# Designing a minibinder against a Mesorhizobium tetratricopeptide repeat protein

This site asks a binder to handle two kinds of chemistry at once. Aromatic and aliphatic side chains offer surface to bury, but they lie among aspartates and arginines that are costly to strip of water without supplying a polar partner. The target is a tetratricopeptide repeat protein from an unclassified Mesorhizobium, possibly a single domain of it, and the binder is a helical protein of 92 residues.

Target sequence: MTIGDYDGAIADYDKAIGLSPGVAKMRVDRGIVWMAKGDAKRAPADFDMAIQIDRNSPGGYFGRGLVQARAGDHDGAIANFNHAIKLYPNYADAYTFRGRSWEAKGNHKRAEADRKRALSLGAN

Starting binder: SEEEARRAREAVLRMLAEVLREFLRRFPFSEALIRTVFRGFFRATREAKTAEEVVEVGRAAVRELRRVFEDYEAVARVIDELERRVEELARQ

In silico complex, binder last:
Amino acid sequence: MTIGDYDGAIADYDKAIGLSPGVAKMRVDRGIVWMAKGDAKRAPADFDMAIQIDRNSPGGYFGRGLVQARAGDHDGAIANFNHAIKLYPNYADAYTFRGRSWEAKGNHKRAEADRKRALSLGAN
Amino acid sequence: SEEEARRAREAVLRMLAEVLREFLRRFPFSEALIRTVFRGFFRATREAKTAEEVVEVGRAAVRELRRVFEDYEAVARVIDELERRVEELARQ
């Protein structure tokens, strides 16, 4: 059975968002927790709202890319990971998951380049 | 016994703290997810009443880490080491 504190985390984010609804990071963080719970609707909604609140938030684009990759849309995922990297070039997780999407598309050269970049940033 | 449970809790809490530190170092931008998962692990460990229950919490934590972080290839070895330590404790 699951023992991670997913419901507690969601409740805490719900309260924090209610008190400060204009903080994009809280939506990103809640969306990531929804992803871990497998909620196909709430996670994308949180990432989309984070982007609406702050179009310069790399976490929102990263989260949207994660949703797309899980759905098999690797072209869309890579586009969103590219955007996250453009906003924050040292975003190690974005390179890690972009590399996984390149691997899924069979582009081993780009996948390897992304793995090496993520490693140099302390990921992997 | 209560002493055995206390020792097991301390050991597993220490193991979990070490693994948490490694996860945060490797994936700083997944902090929310990592802390969510480990907060539950710490709570379940503290609430376990017997040494056997503590070991089972450790095993459940390993299974959950593998599921949640299956896309995080870099931590597979860290999770494997945690499992080894939990199973070693189980044999005590």

All structures and binding effects here come from computation, with no measurement behind them. Each variant is built on, and compared with, the best design so far, called the working design. Swaps always refer to the binder.

## Variant 1: G40Y, R43N, D71A

In helix 2, G40 grazes target I3, G4 and D5, and R43 forms a salt bridge with D5. Loop residue D71 lies against target F97 and pairs with R100.

The combination is a predicted loss. Y40 presses against the residues glycine only grazed, and binder A74 reaches target G122, but both salt bridges disappear and binder T36 and R39 lose contacts with D5. Missing charge pairs or crowding by tyrosine could be responsible; the swaps cannot be separated.

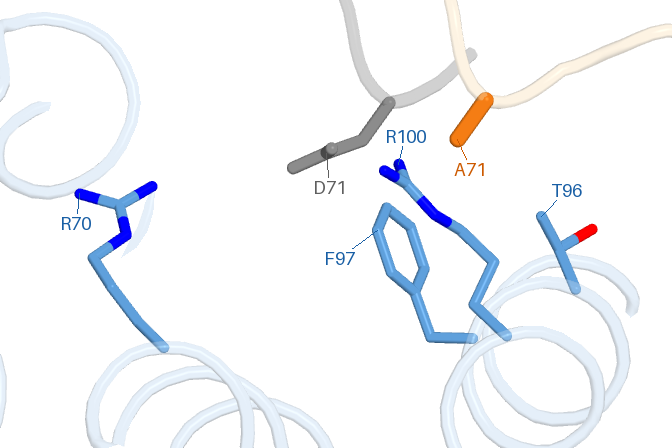
D71A beside target T96, F97 and R100, with the old side chain gray, the new one orange and target residues blue. Here and below, any dashes link polar atoms that lie close in one sampled model; a bond that most other predictions lack is treated as absent in the text.

## Variant 2: R25T

R25, in helix 1, only brushes target G122. Threonine leaves predicted binding essentially unchanged and is not kept. It has no lasting target contact, suggesting the arginine contributes little.

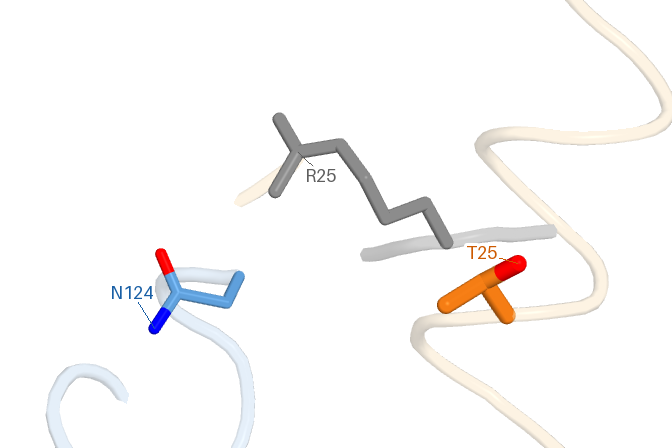
R25T with target N124.

## Variant 3: L33M

L33, in helix 2, rests against target I32. The swap brings a predicted loss, even though methionine keeps that contact and adds target A36. Branched, less flexible leucine may simply fit better.

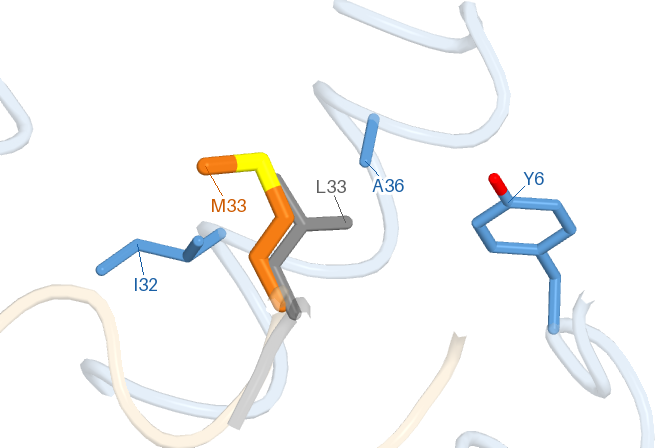
L33M with target Y6, I32 and A36.

## Variant 4: F27L, R39L, A61T

Loop residue F27 skims target D93, and A61 in helix 3 skims I3. R39, in helix 2, lies along target D5 and forms salt bridges with D5 and D12.

The predicted loss is large, and no reliable binding pose emerges. Removing the arginine from its acidic partners is the likeliest cause, though these swaps are tested only as a group.

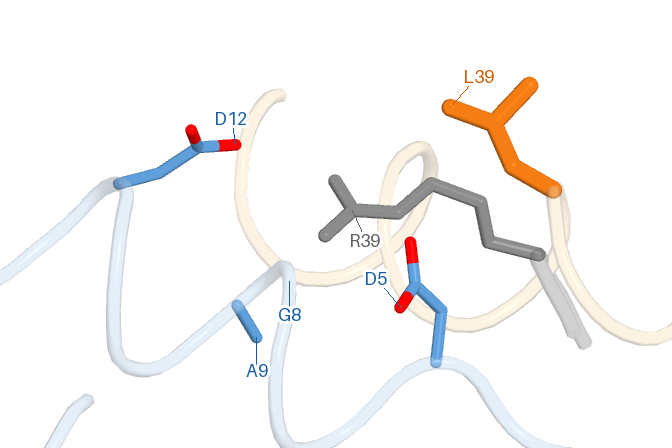
R39L with target D5, G8, A9 and D12.

## Variant 5: R39E

Here only R39, the partner of target D5 and D12, changes. The result is a large predicted loss, without a trustworthy pose. Glutamate would put negative charge beside the aspartates. Neither it nor leucine can replace the salt bridges, which suggests this spot needs positive charge.

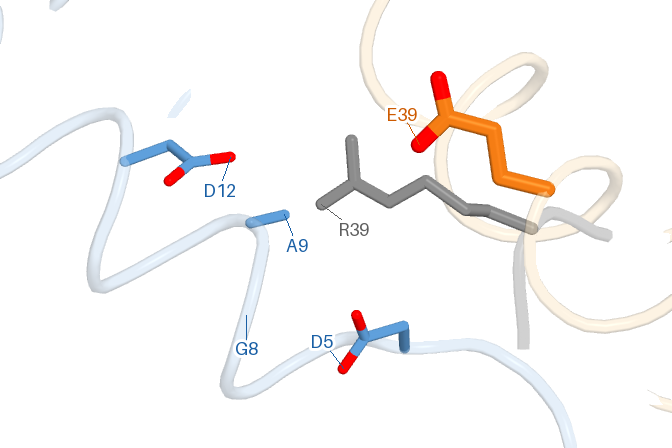
R39E with target D5, G8, A9 and D12.

## Variant 6: V37A

V37, in helix 2, sits against target Y6. Alanine produces a predicted loss. Its methyl group only grazes target G4, D5 and Y6, probably leaving the tyrosine ring poorly covered.

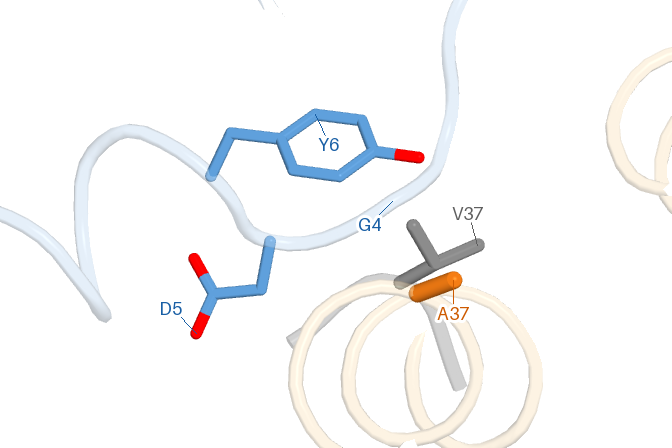
V37A with target G4, D5 and Y6.

## Variant 7: E64I

E64, in helix 3, contacts target T2 and Y6 and hydrogen bonds to Y6 and the backbone of I3 and G4. A large predicted loss follows, and the binder cannot be placed with confidence. Isoleucine's side chain accepts no hydrogen bonds, so it would likely leave those polar groups unsatisfied.

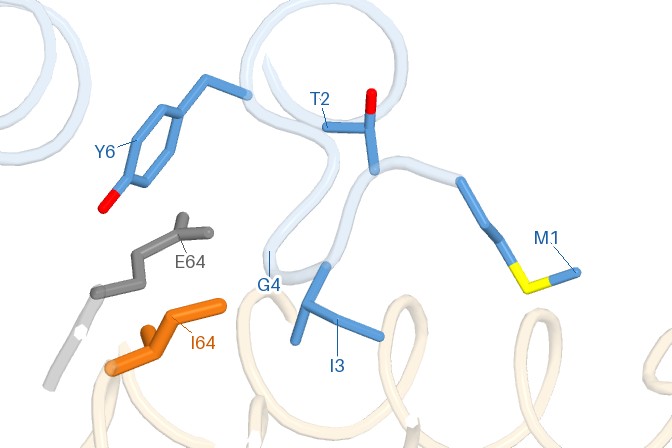
E64I with target M1, T2, I3, G4 and Y6.

## Variant 8: V37L

This variant returns to V37, the neighbor of target Y6. Leucine gives a predicted gain and enters the working design. It still lies against Y6, and binder R67 now hydrogen bonds to that tyrosine. Taken with the alanine result, this suggests the space rewards a larger aliphatic side chain.

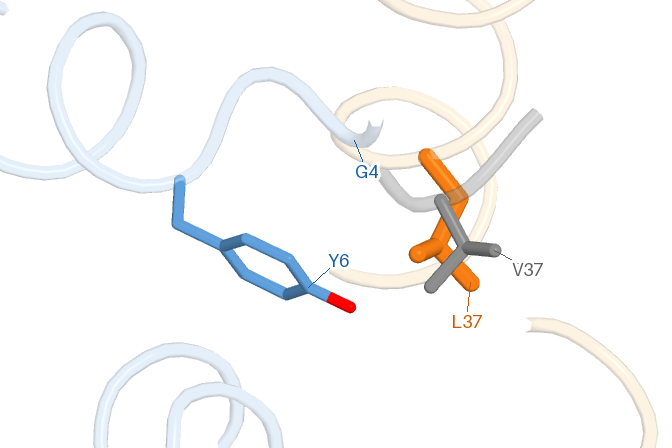
V37L with target G4 and Y6.

## Variant 9: A60Y

A60, in helix 3, makes glancing contact with target I3. Tyrosine causes a large predicted loss. With no dependable pose to inspect, the reason is uncertain, but there may be no room for a ring.

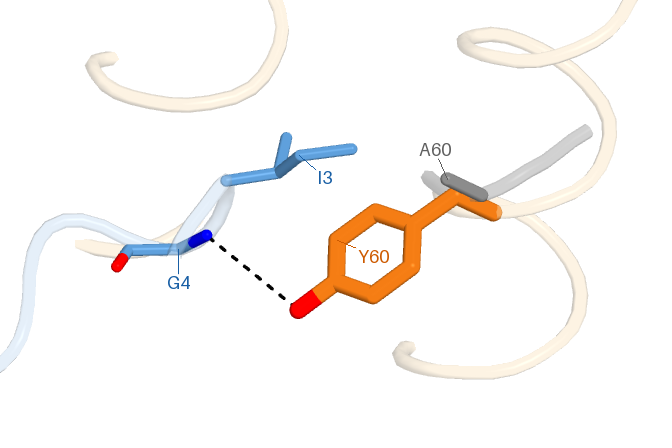
A60Y with target I3 and G4.

## Variant 10: A32L

In the working design, A32 of helix 2 nestles against target Y13 and D29. The swap comes out as a large predicted loss.

The binder shifts, and L32 touches Y13 but not D29. New contacts form, including a hydrogen bond from binder S30 to D29. However, binder T36 loses its backbone hydrogen bond with target D5 and its contact with Y6, and R39 loses its salt bridge to D5. The extra bulk seems to push helix 2 out of place.

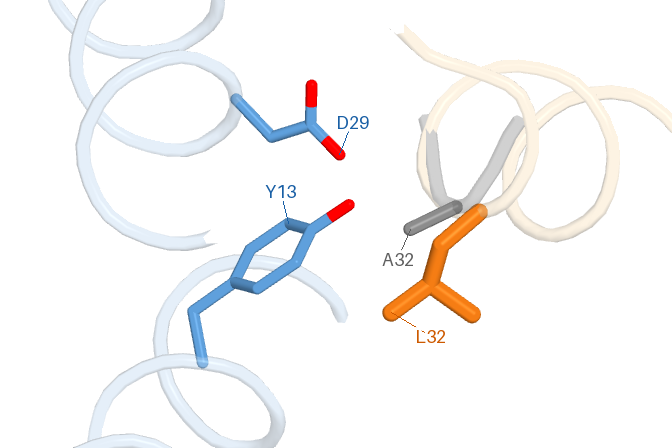
A32L with target Y13 and D29, the old binder laid onto the new pose.

## Variant 11: L20K, F29E, A74Q

L20, in helix 1, has no persistent target contact. In the loops, F29 lies against target Y88 and Y91, while A74 brushes A123 and N124.

Together they yield a predicted gain, and all are carried forward. K20 stays off the interface, E29 keeps the tyrosine contacts and adds a hydrogen bond to Y88, and Q74 settles against target L119. Either new interaction could help, but no swap is isolated.

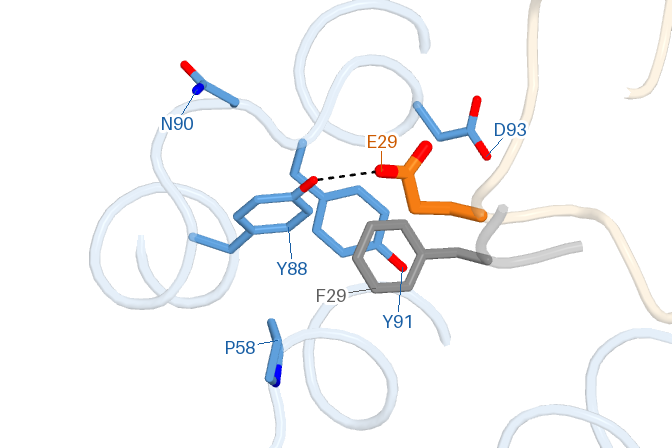
F29E with target Y88, N90, Y91 and D93.

## Variant 12: S30Q

Loop residue S30 hydrogen bonds to target D93. Glutamine registers a predicted loss. It keeps the bond and adds packing against D93, but binder E64 loses its contact with target T2 and its bonds to the I3 and G4 backbone. The longer side chain may alter how the binder sits.

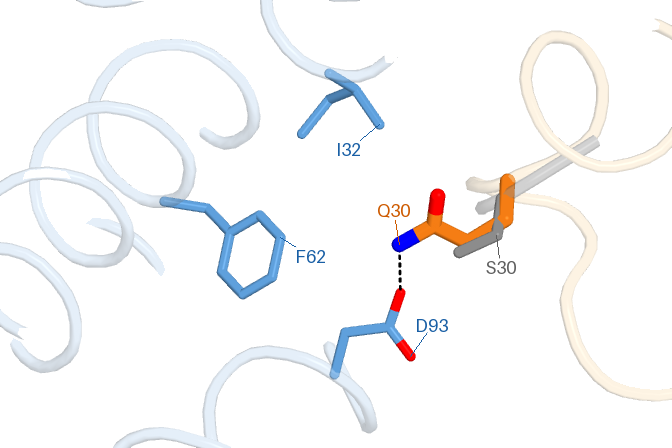
S30Q with target I32, F62 and D93.

## Variant 13: K49R

K49 occupies a loop with no steady hold on the target. The predicted effect is neutral, so lysine stays. Arginine keeps the charge and likewise finds no partner.

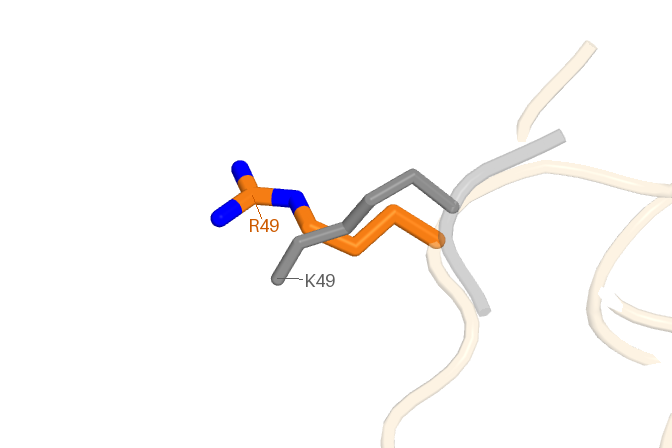
K49R, with no target residue close enough to draw.

## Variant 14: R25M, S30P, Q74R

R25 now skims target A123 and N124, S30 bonds to D93, and Q74 leans on L119. This set suffers a large predicted loss.

M25 has no stable contact, P30 touches target I32, and R74 leaves L119 for N124 and a salt bridge with D93. Binder E29 loses its packing with Y88, and E64 loses its hold on T2 and the I3 backbone. Proline, which cannot donate serine's hydrogen bond and constrains the loop, is a plausible but unproven culprit.

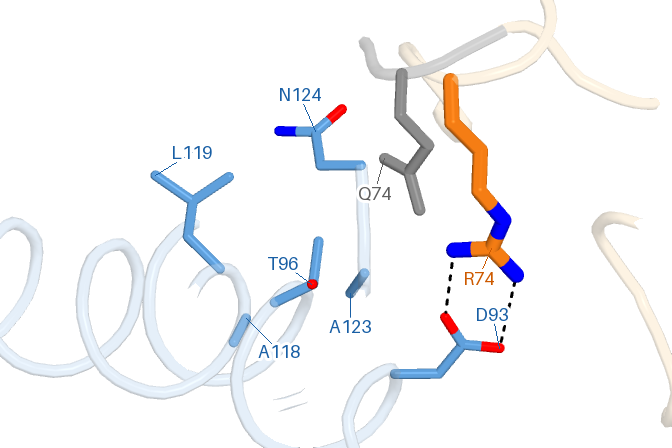
Q74R with target D93, L119, A123 and N124.

## Variant 15: F27L

F27, the loop residue skimming target D93, is now swapped alone. The outcome is a predicted gain, and leucine joins the working design.

L27 has no steady target contact. Nearby, binder E29 gives up packing with Y88 and hydrogen bonds to the backbone of target A92, despite approaching the like charge of D93. The benefit may be indirect, through loop shape. It also suggests F27L was not the problem in variant 4, although the background differs.

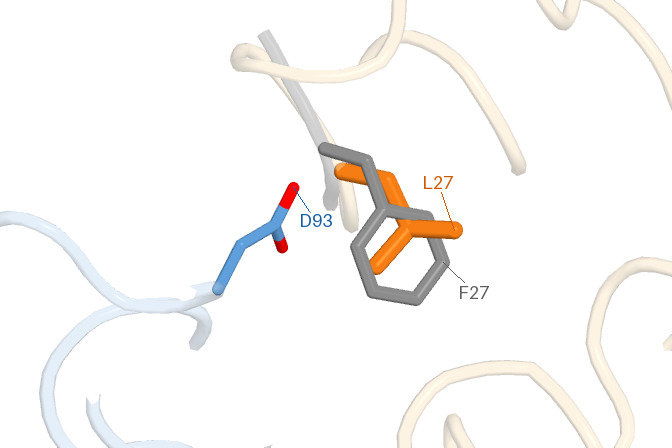
F27L with target D93.

## Variant 16: A61M

A61, in helix 3, has only a light touch on target I3. Methionine makes no appreciable predicted difference and is not adopted. It and binder E64 both now lie against I3, but E64 loses its T2 contact and its bonds to the I3 and G4 backbone. New packing may offset the lost bonds.

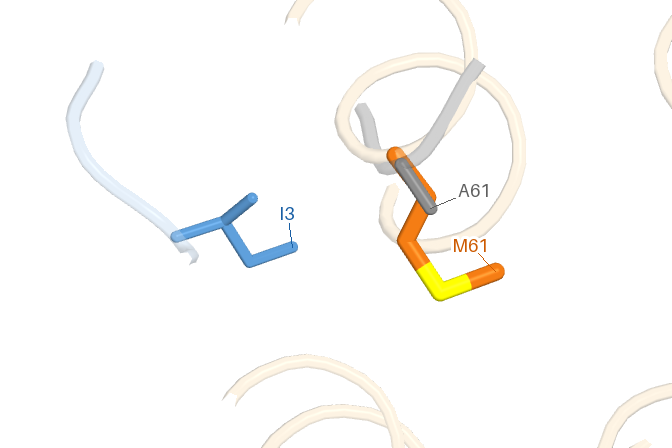
A61M with target I3.

## The resulting design

The best design is variant 15, carrying L20K, F27L, F29E, V37L and A74Q. It shows a large predicted gain over the start, with a confidently modelled interface.

Final binder: SEEEARRAREAVLRMLAEVKREFLRRLPESEALIRTLFRGFFRATREAKTAEEVVEVGRAAVRELRRVFEDYEQVARVIDELERRVEELARQ

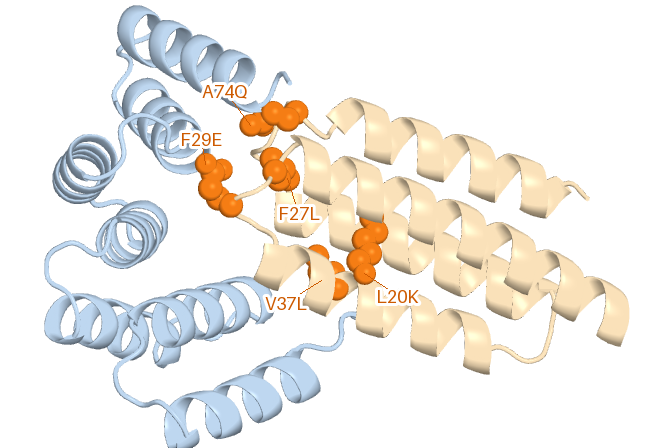
The final complex, with the target pale blue, the binder pale orange and side chains that differ from the start as orange spheres.

## What this target wants

The predictions favor a firm grip on the target's N-terminal region. That means positive charge at binder position 39 for target D5 and D12, a hydrogen bond acceptor such as glutamate at 64 for Y6 and the nearby backbone, and leucine at 37 against Y6. Binder T36 and R43 also hold D5, while F41 and A44 cover I3, though none is tested alone.

Further along, they favor binder L33 against target I32, a small polar S30 for D93, and leucine over phenylalanine at 27. Binder D71 and E73 pair with target R100 and R115, and E29 and Q74 contact Y91 and L119, but their individual value is unresolved.

The predictions argue against bulk at 32 or 60, negative charge at 39, a shrunken side chain at 37 and isoleucine at 64. Extra contact alone is a poor guide, since methionine at 33 or 61 adds some without any predicted gain.